# Substitutions in a minibinder against a DUF47 family protein

The target is a DUF47 family protein from Dermabacter.

Target sequence: MPLFSLPREKSVYHIFTDLAQCVQASSETLAEALALEGQARQEAFERLQAHAIDAAELNHRIANRLSTSLITPFQADALHGVASAMKLCVTEMERTADLTVRLNLGMLPNRLLEILSVIERAAELVVQCAWKLENPKQLSAFDEDMRRLATHASEHSRTAIAELWENYTQPSDFPVAARTREVIGALECVQLAFQNLSRCVDLLRVKDI

Starting binder sequence: MEELKAQLIRELEAAEGDDDPSTGALYRLFVIYRVLKENGAIDEELERRTIRIALEHATEHTARLARRLERR

Modelled complex:
Amino acid sequence: MPLFSLPREKSVYHIFTDLAQCVQASSETLAEALALEGQARQEAFERLQAHAIDAAELNHRIANRLSTSLITPFQADALHGVASAMKLCVTEMERTADLTVRLNLGMLPNRLLEILSVIERAAELVVQCAWKLENPKQLSAFDEDMRRLATHASEHSRTAIAELWENYTQPSDFPVAARTREVIGALECVQLAFQNLSRCVDLLRVKDI
Amino acid sequence: MEELKAQLIRELEAAEGDDDPSTGALYRLFVIYRVLKENGAIDEELERRTIRIALEHATEHTARLARRLERR
């Protein structure tokens, strides 16, 4: 096989699908990092770091393509906002896994995995959204679906906090409870990043050109 | 992988003994199964037990797991 260097210019929308798939892969890898512990958690975190690097590179490629396209500055700004929001989802997921490693946490409560289940569902919707970004009017259900998932994630987060204080009742439990609370907070930031992405897509629809 | 197999067995036994496993417990079970399956480290009996739990509880985790395996 000779050296394969193909100078291909993908449409910016094709790069968006690659970035959305990176969001989805990140959500699956985050679930592994939090469902597991020890060395398996460390290995999942390292793969998530690679996803974050990939997301940053894809985001830069989108920005470069938009700077050379024949679209309006308002549309370019709106599309760049969506790409940045997708990247933020990945970086917040990477930070969450990083935290579980740095805090040397053991097995996390099952309640937190329910939040991850919702995040994985949200990432699936992001992939579907990316396929439709070229015609944003086809995205009318995306915002409502993402809001419904945000409600579920918020309910699980509040329940996780309540269960934390109910289950860790001894002074000796307090360091583990505090560290687990930090992870719940990081998962809330991930969910907020997905809500921000939904808002950015909705702004793209309003600015339809 | 031996530690993950031991963990899968523990999670399966917990789910098999529970009439109404939490969504979080089922999700953890399926994440562990997914990791073992993708690394070629799952045996047929453990796979059969995991699929049975997925079918008994008819969750969206079953559909998500199937879509992930098809994308391999």

All structures and outcomes here are computed predictions, not laboratory measurements.

## Helix 1 and the start of helix 2

The first design carries p.Thr23Asp, early in binder helix 2, and comes out far ahead of the starting sequence in the prediction. Both threonine and aspartate rest against target Glu114, and a salt bridge from binder Arg71 to target Glu28 disappears. These contacts do not explain the gain. This design becomes the current lead.

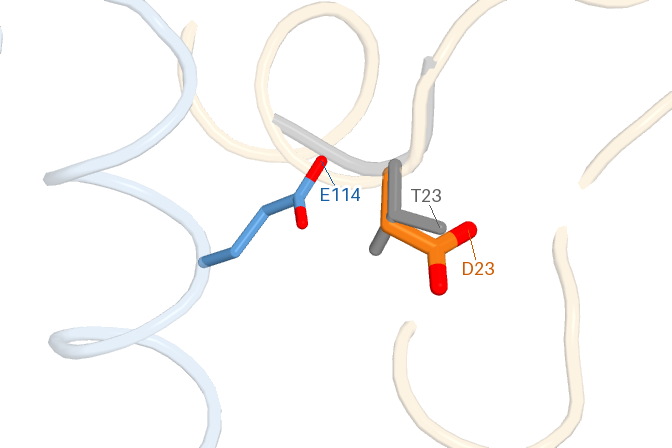
p.Thr23Asp beside target Glu114, with the old side chain in gray, the new one in orange and the target in blue. Only one of the repeated predictions is pictured each time, with dashes for its possible hydrogen bonds; the text counts only contacts that most of the models share.

Adding p.Leu4Val in helix 1 makes the modelled interaction stronger. Valine keeps leucine's hydrophobic contact with target Leu36, while binder Arg68 loses its salt bridge to target Glu28. The shorter side chain may simply fit better here. Val4 joins Asp23 in the current lead.

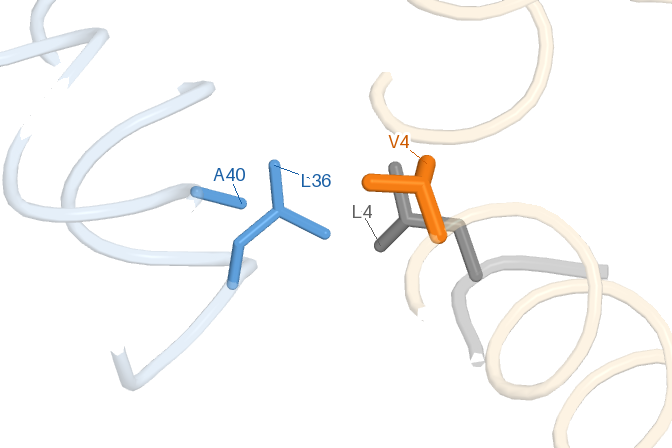
p.Leu4Val with target Leu36 and Ala40.

## Helix 2 and positions along helices 3 and 4

With p.Arg52Glu in helix 3, predicted affinity is about the same. Neither side chain makes lasting contact with the target, which may be why even a charge reversal matters so little. The current lead keeps Arg52.

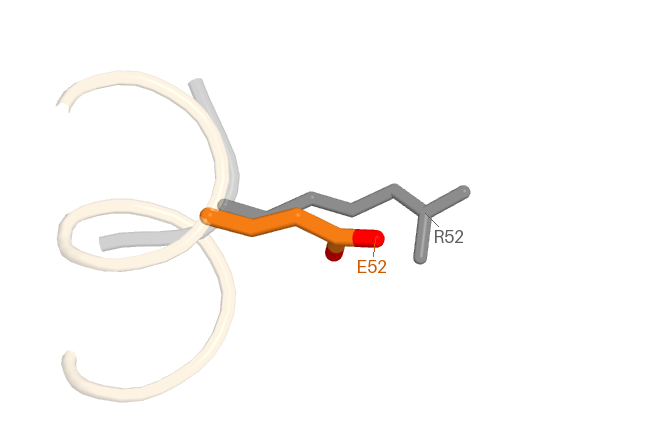
p.Arg52Glu, with no target residue near enough to draw.

The p.Arg28Lys design, altered in helix 2, is predicted to bind more weakly. Arginine hydrogen-bonds to target Asn110 and to the backbone of target Ala35 and Leu108, while lying against target Ala35, Met107 and Leu113. Lysine retains only the Leu113 contact, and binder Ile32 loses touch with target Leu36. The charge is conserved, so the likely loss is arginine's flat guanidinium group, which donates hydrogen bonds in several directions. Arg28 stays.

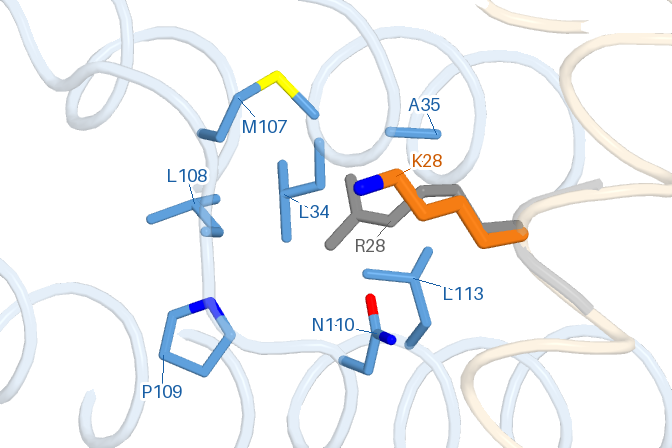
p.Arg28Lys among target Ala35, Met107, Leu108, Asn110 and Leu113.

In helix 4, p.Ala63Gln leaves the modelled interaction essentially unchanged. Glutamine offers more reach and an amide for hydrogen bonding, but like alanine it finds no steady partner on the target. It is not carried forward.

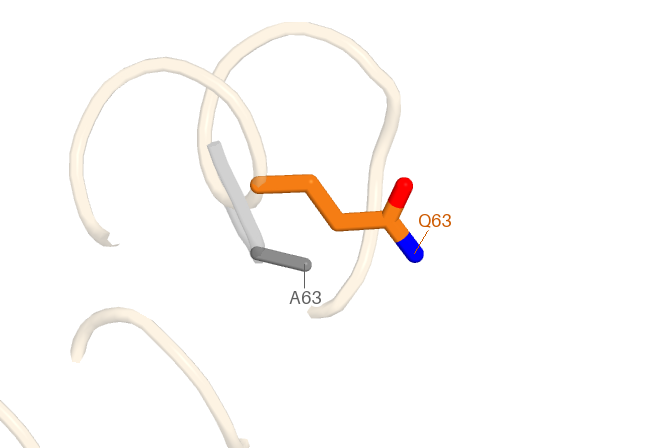
p.Ala63Gln, with no target residue within drawing range.

Farther along that helix, p.Glu70Ala comes out level with the current lead in the prediction. It removes a negative charge at a position where neither residue engages the target consistently, and Glu70 is retained.

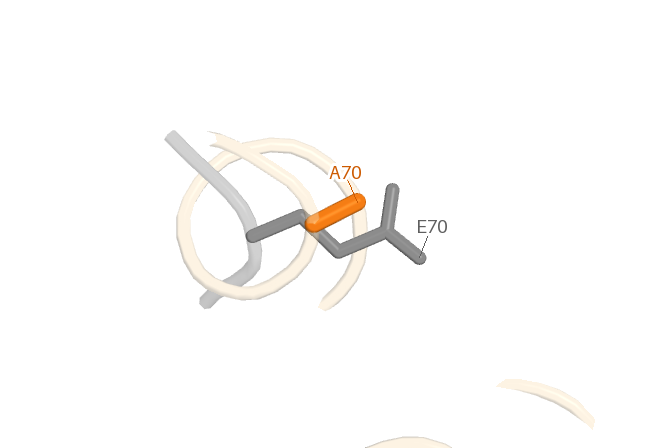
p.Glu70Ala, with no target residue close enough to show.

## The target-facing side of helix 2

Predicted affinity is far lower with p.Arg28Ala. Alanine's methyl group only grazes target Asn110 and Leu113, giving up arginine's hydrogen bonds and most of its packing. Elsewhere, binder Glu60 meets target Arg121 and binder Arg68 pairs with target Glu28, apparently without making up the difference. The substitution is dropped.

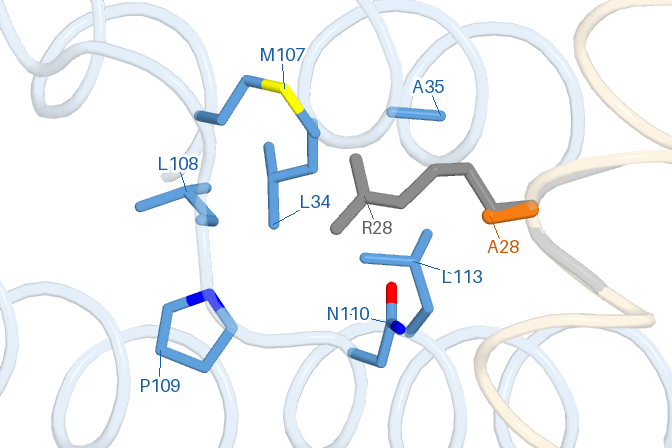
p.Arg28Ala with target Ala35, Leu108, Asn110 and Leu113.

The p.Arg34Tyr design comes out behind in the prediction. Binder Arg34 lies against target Glu28 and forms a salt bridge with target Glu120, whereas tyrosine merely brushes target Glu32. Helix 4 contacts shift too: binder Arg64 gains a hydrogen bond to the backbone of target Ser117, and binder Arg68 loses its salt bridge to target Glu124. A neutral ring seems a poor replacement for a positive charge on this acidic surface, and Arg34 stays.

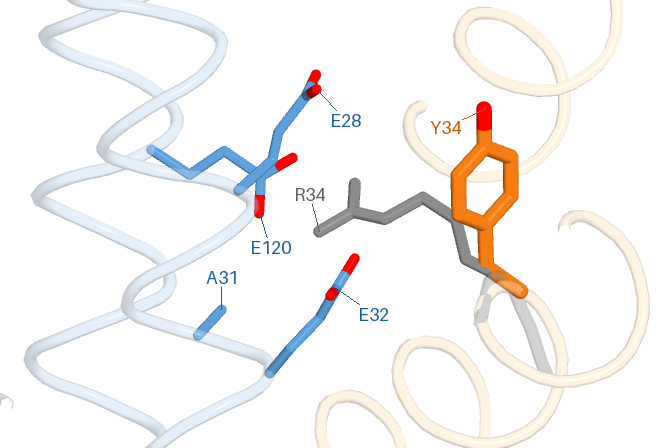
p.Arg34Tyr with target Glu28, Glu32 and Glu120.

With p.Gly24Ala, the modelled interaction gets much weaker. Glycine makes a backbone hydrogen bond to target Glu114. Alanine instead presses against target Asn110 and Glu114, and the hydrogen bond disappears, as does binder Asp23's contact with that glutamate. Even a methyl group probably prevents the close approach that glycine allows, despite new contacts farther along the helix. The current lead keeps Gly24.

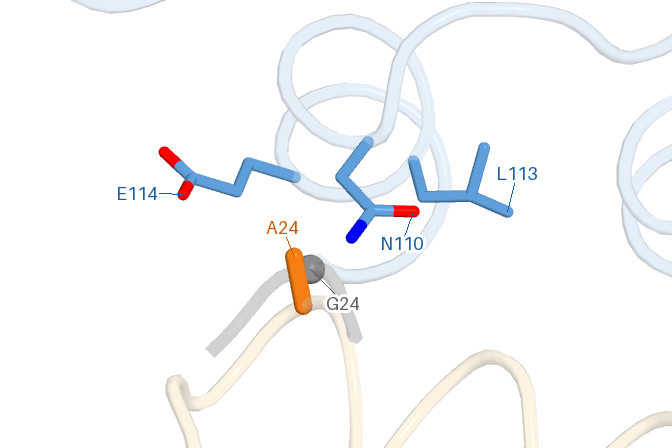
p.Gly24Ala beside target Asn110, Leu113 and Glu114.

A binder carrying p.Arg34Ala is predicted to bind more weakly. Alanine loses both the packing against target Glu28 and the salt bridge to target Glu120. Binder Arg67 takes over from Arg68 in pairing with target Glu124, but that exchange does not appear to replace the missing arginine. The design is set aside.

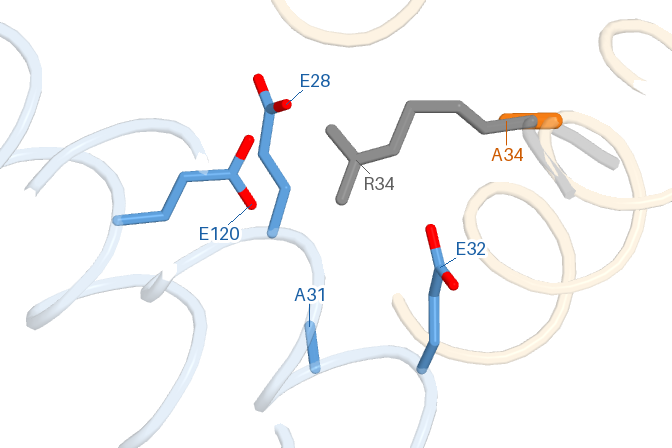
p.Arg34Ala near target Glu28, Glu32 and Glu120.

Reversing the charge with p.Arg34Glu puts the design far behind in the prediction. Glutamate holds none of arginine's contacts, although binder Arg64 now forms a salt bridge with target Glu120. Repulsion from the target's nearby glutamates would explain why an acid costs more than neutral tyrosine or alanine. The current lead is unchanged.

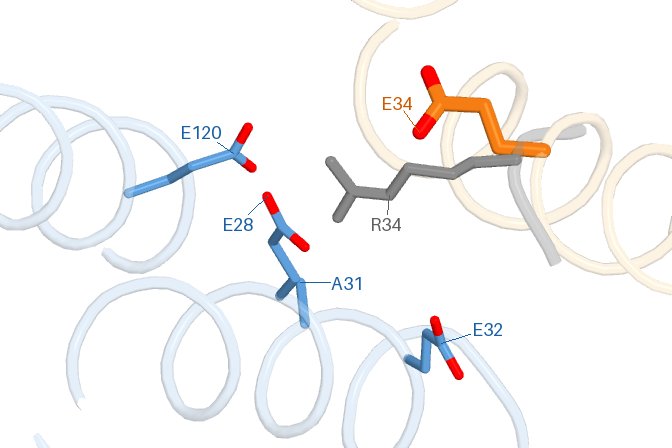
p.Arg34Glu with target Glu28, Ala31, Glu32 and Glu120.

For p.Arg28Leu, predicted affinity is much lower. The prediction cannot place this binder reliably on the target, so leucine's contacts are unknown. Its side chain cannot supply arginine's hydrogen bonds, which suggests that hydrophobic bulk is not enough here. Arg28 remains.

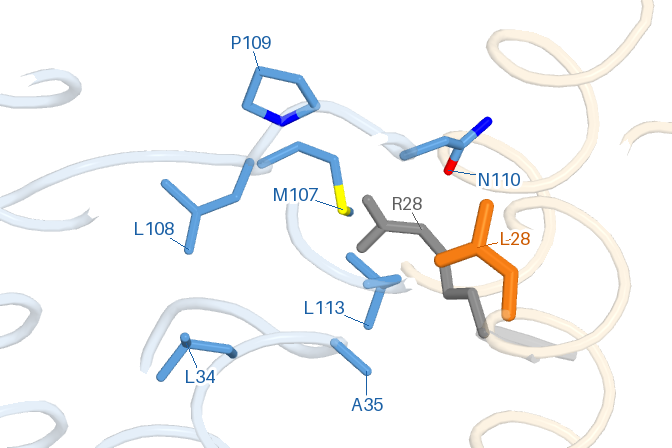
p.Arg28Leu laid onto the current lead's pose, near target Ala35, Met107, Leu108 and Leu113.

The p.Val35Ile substitution makes little difference to the modelled interaction. Isoleucine sits against target Glu32 just as valine does, so there seems to be room for the extra carbon. New contacts elsewhere, including a salt bridge from binder Arg34 to target Glu32, bring no clear benefit, and Val35 stays.

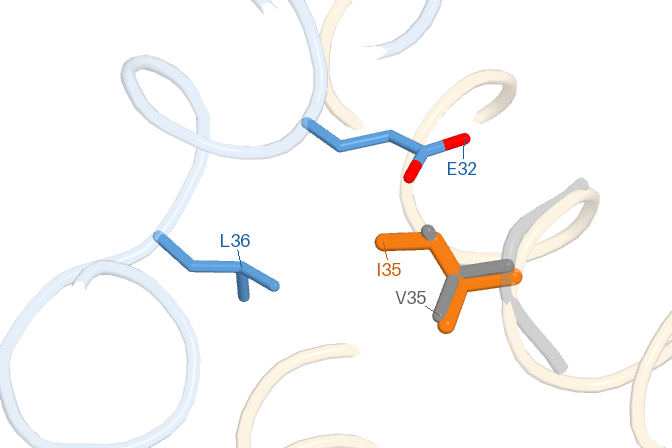
p.Val35Ile beside target Glu32 and Leu36.

## Arginines of helices 4 and 2

In helix 4, p.Arg68Lys is predicted to bind about as tightly as the current lead. Lysine reproduces arginine's salt bridges to target Glu120 and Glu124, suggesting that either long, positively charged side chain serves here. Arg68 is kept.

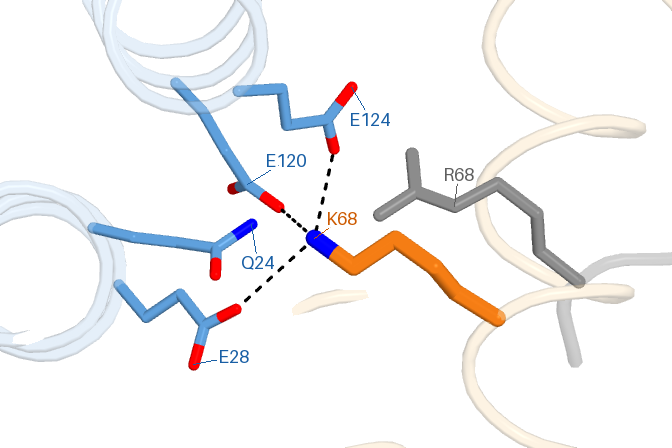
p.Arg68Lys with target Glu28, Glu120 and Glu124.

Back in helix 2, p.Arg28Glu makes the modelled interaction far weaker. No trustworthy bound arrangement emerges, so any explanation rests on arginine's contacts. Glutamate's carboxylate cannot donate hydrogen bonds to the backbone of target Ala35 and Leu108, and it would probably sit poorly near their carbonyl oxygens. It is not adopted.

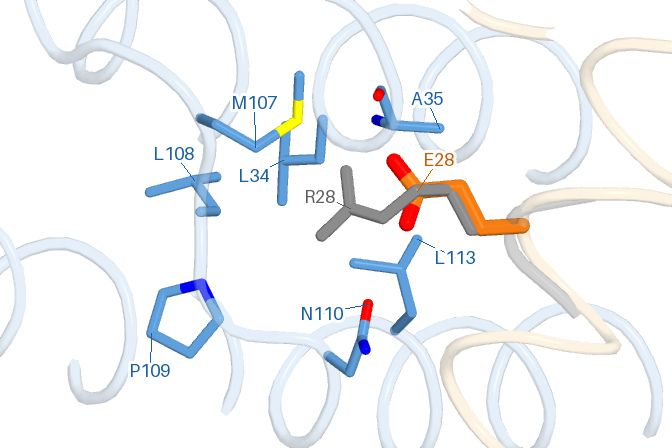
p.Arg28Glu superimposed on the current lead's pose, near target Ala35, Leu108, Asn110 and Leu113.

## The loops and the flank of helix 2

Predicted affinity holds roughly steady with p.Asp20Ser, in the loop before helix 2. Neither aspartate nor the smaller, neutral serine has a persistent target contact, and the current lead retains Asp20.

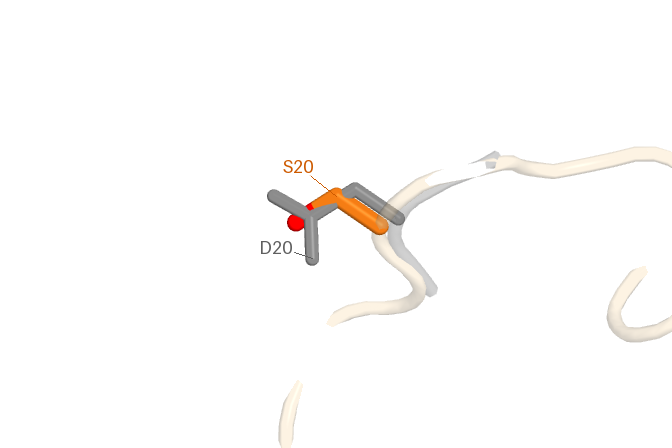
p.Asp20Ser, with no target residue near enough to appear.

With p.Phe30Arg in helix 2, the design falls behind in the prediction. Phenylalanine only skims target Glu120, and arginine forms no lasting contact despite its complementary charge. Binder Ile32 also loses contact with target Leu36. The ring may help support the binder's own fold, but the contacts do not settle this. Phe30 stays.

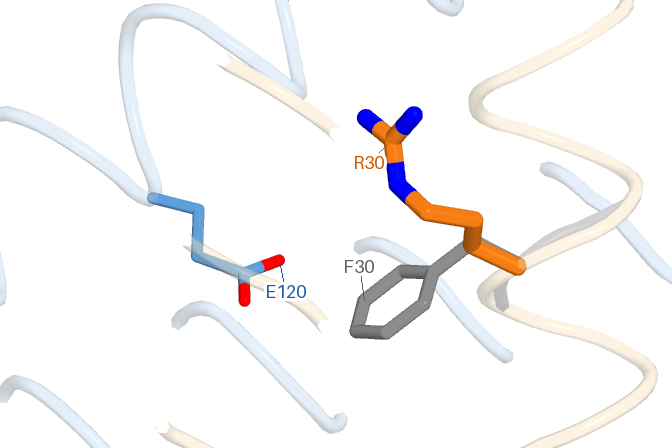
p.Phe30Arg near target Glu120.

In the loop after helix 2, p.Asp43Pro leaves predicted affinity about where it was. Neither residue holds on to the target, and proline's restricted backbone appears to be tolerated. Binder Arg68 trades its salt bridge with target Glu124 for one with target Glu28. The substitution is not kept.

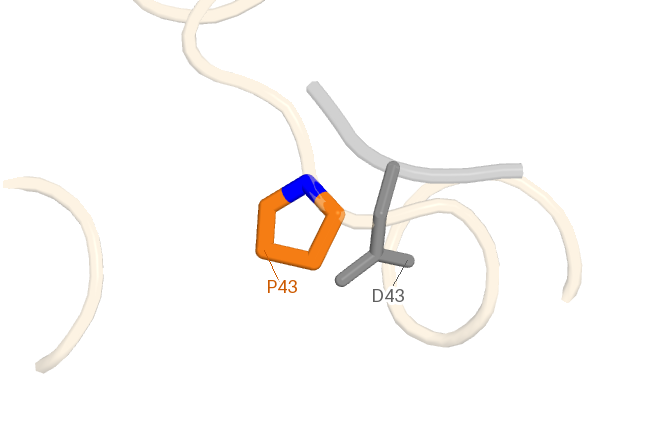
p.Asp43Pro, with no target residue close enough to draw.

## The whole interface

The best design overall is p.Leu4Val/p.Thr23Asp. It is predicted to bind far more tightly than the starting binder, and its interface is modelled with confidence.

Final binder sequence: MEEVKAQLIRELEAAEGDDDPSDGALYRLFVIYRVLKENGAIDEELERRTIRIALEHATEHTARLARRLERR

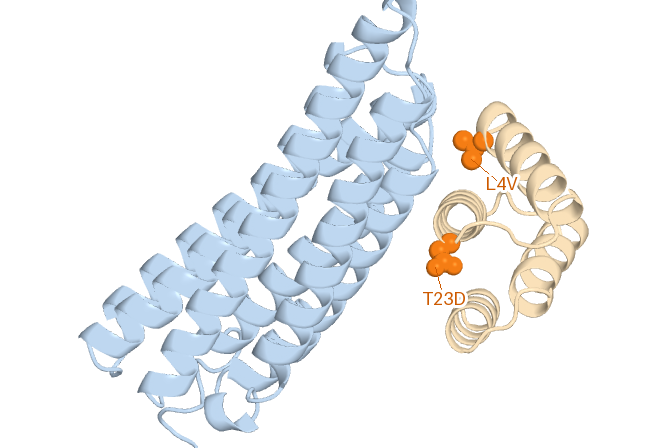
The final complex, with the target in pale blue, the binder in pale orange and binder Val4 and Asp23 as orange spheres.

The predictions favor a binder anchored by helix 2. Position 28 calls for arginine, which hydrogen-bonds to the target's backbone while packing against its nonpolar side chains. Position 24 favors glycine, close against target Glu114, and position 34 favors arginine, facing target Glu28 and Glu120. Binder Tyr27 lies across target Ala31, Leu113, Leu116 and Ser117 and hydrogen-bonds to target Glu120, while binder Val31 meets target Ala31, Glu32 and Ala35, although neither binder position is varied here.

Around that center, the predictions prefer aspartate to threonine at binder position 23 and valine to leucine at 4, for reasons the contacts leave open. Valine or isoleucine suits position 35, and arginine or lysine suits 68. The substitutions tried away from the interface make little difference. The changes to avoid, as modelled, are replacing binder Arg28 even with lysine, adding bulk at Gly24, exchanging Phe30 for arginine, and removing or especially reversing the positive charge at position 34.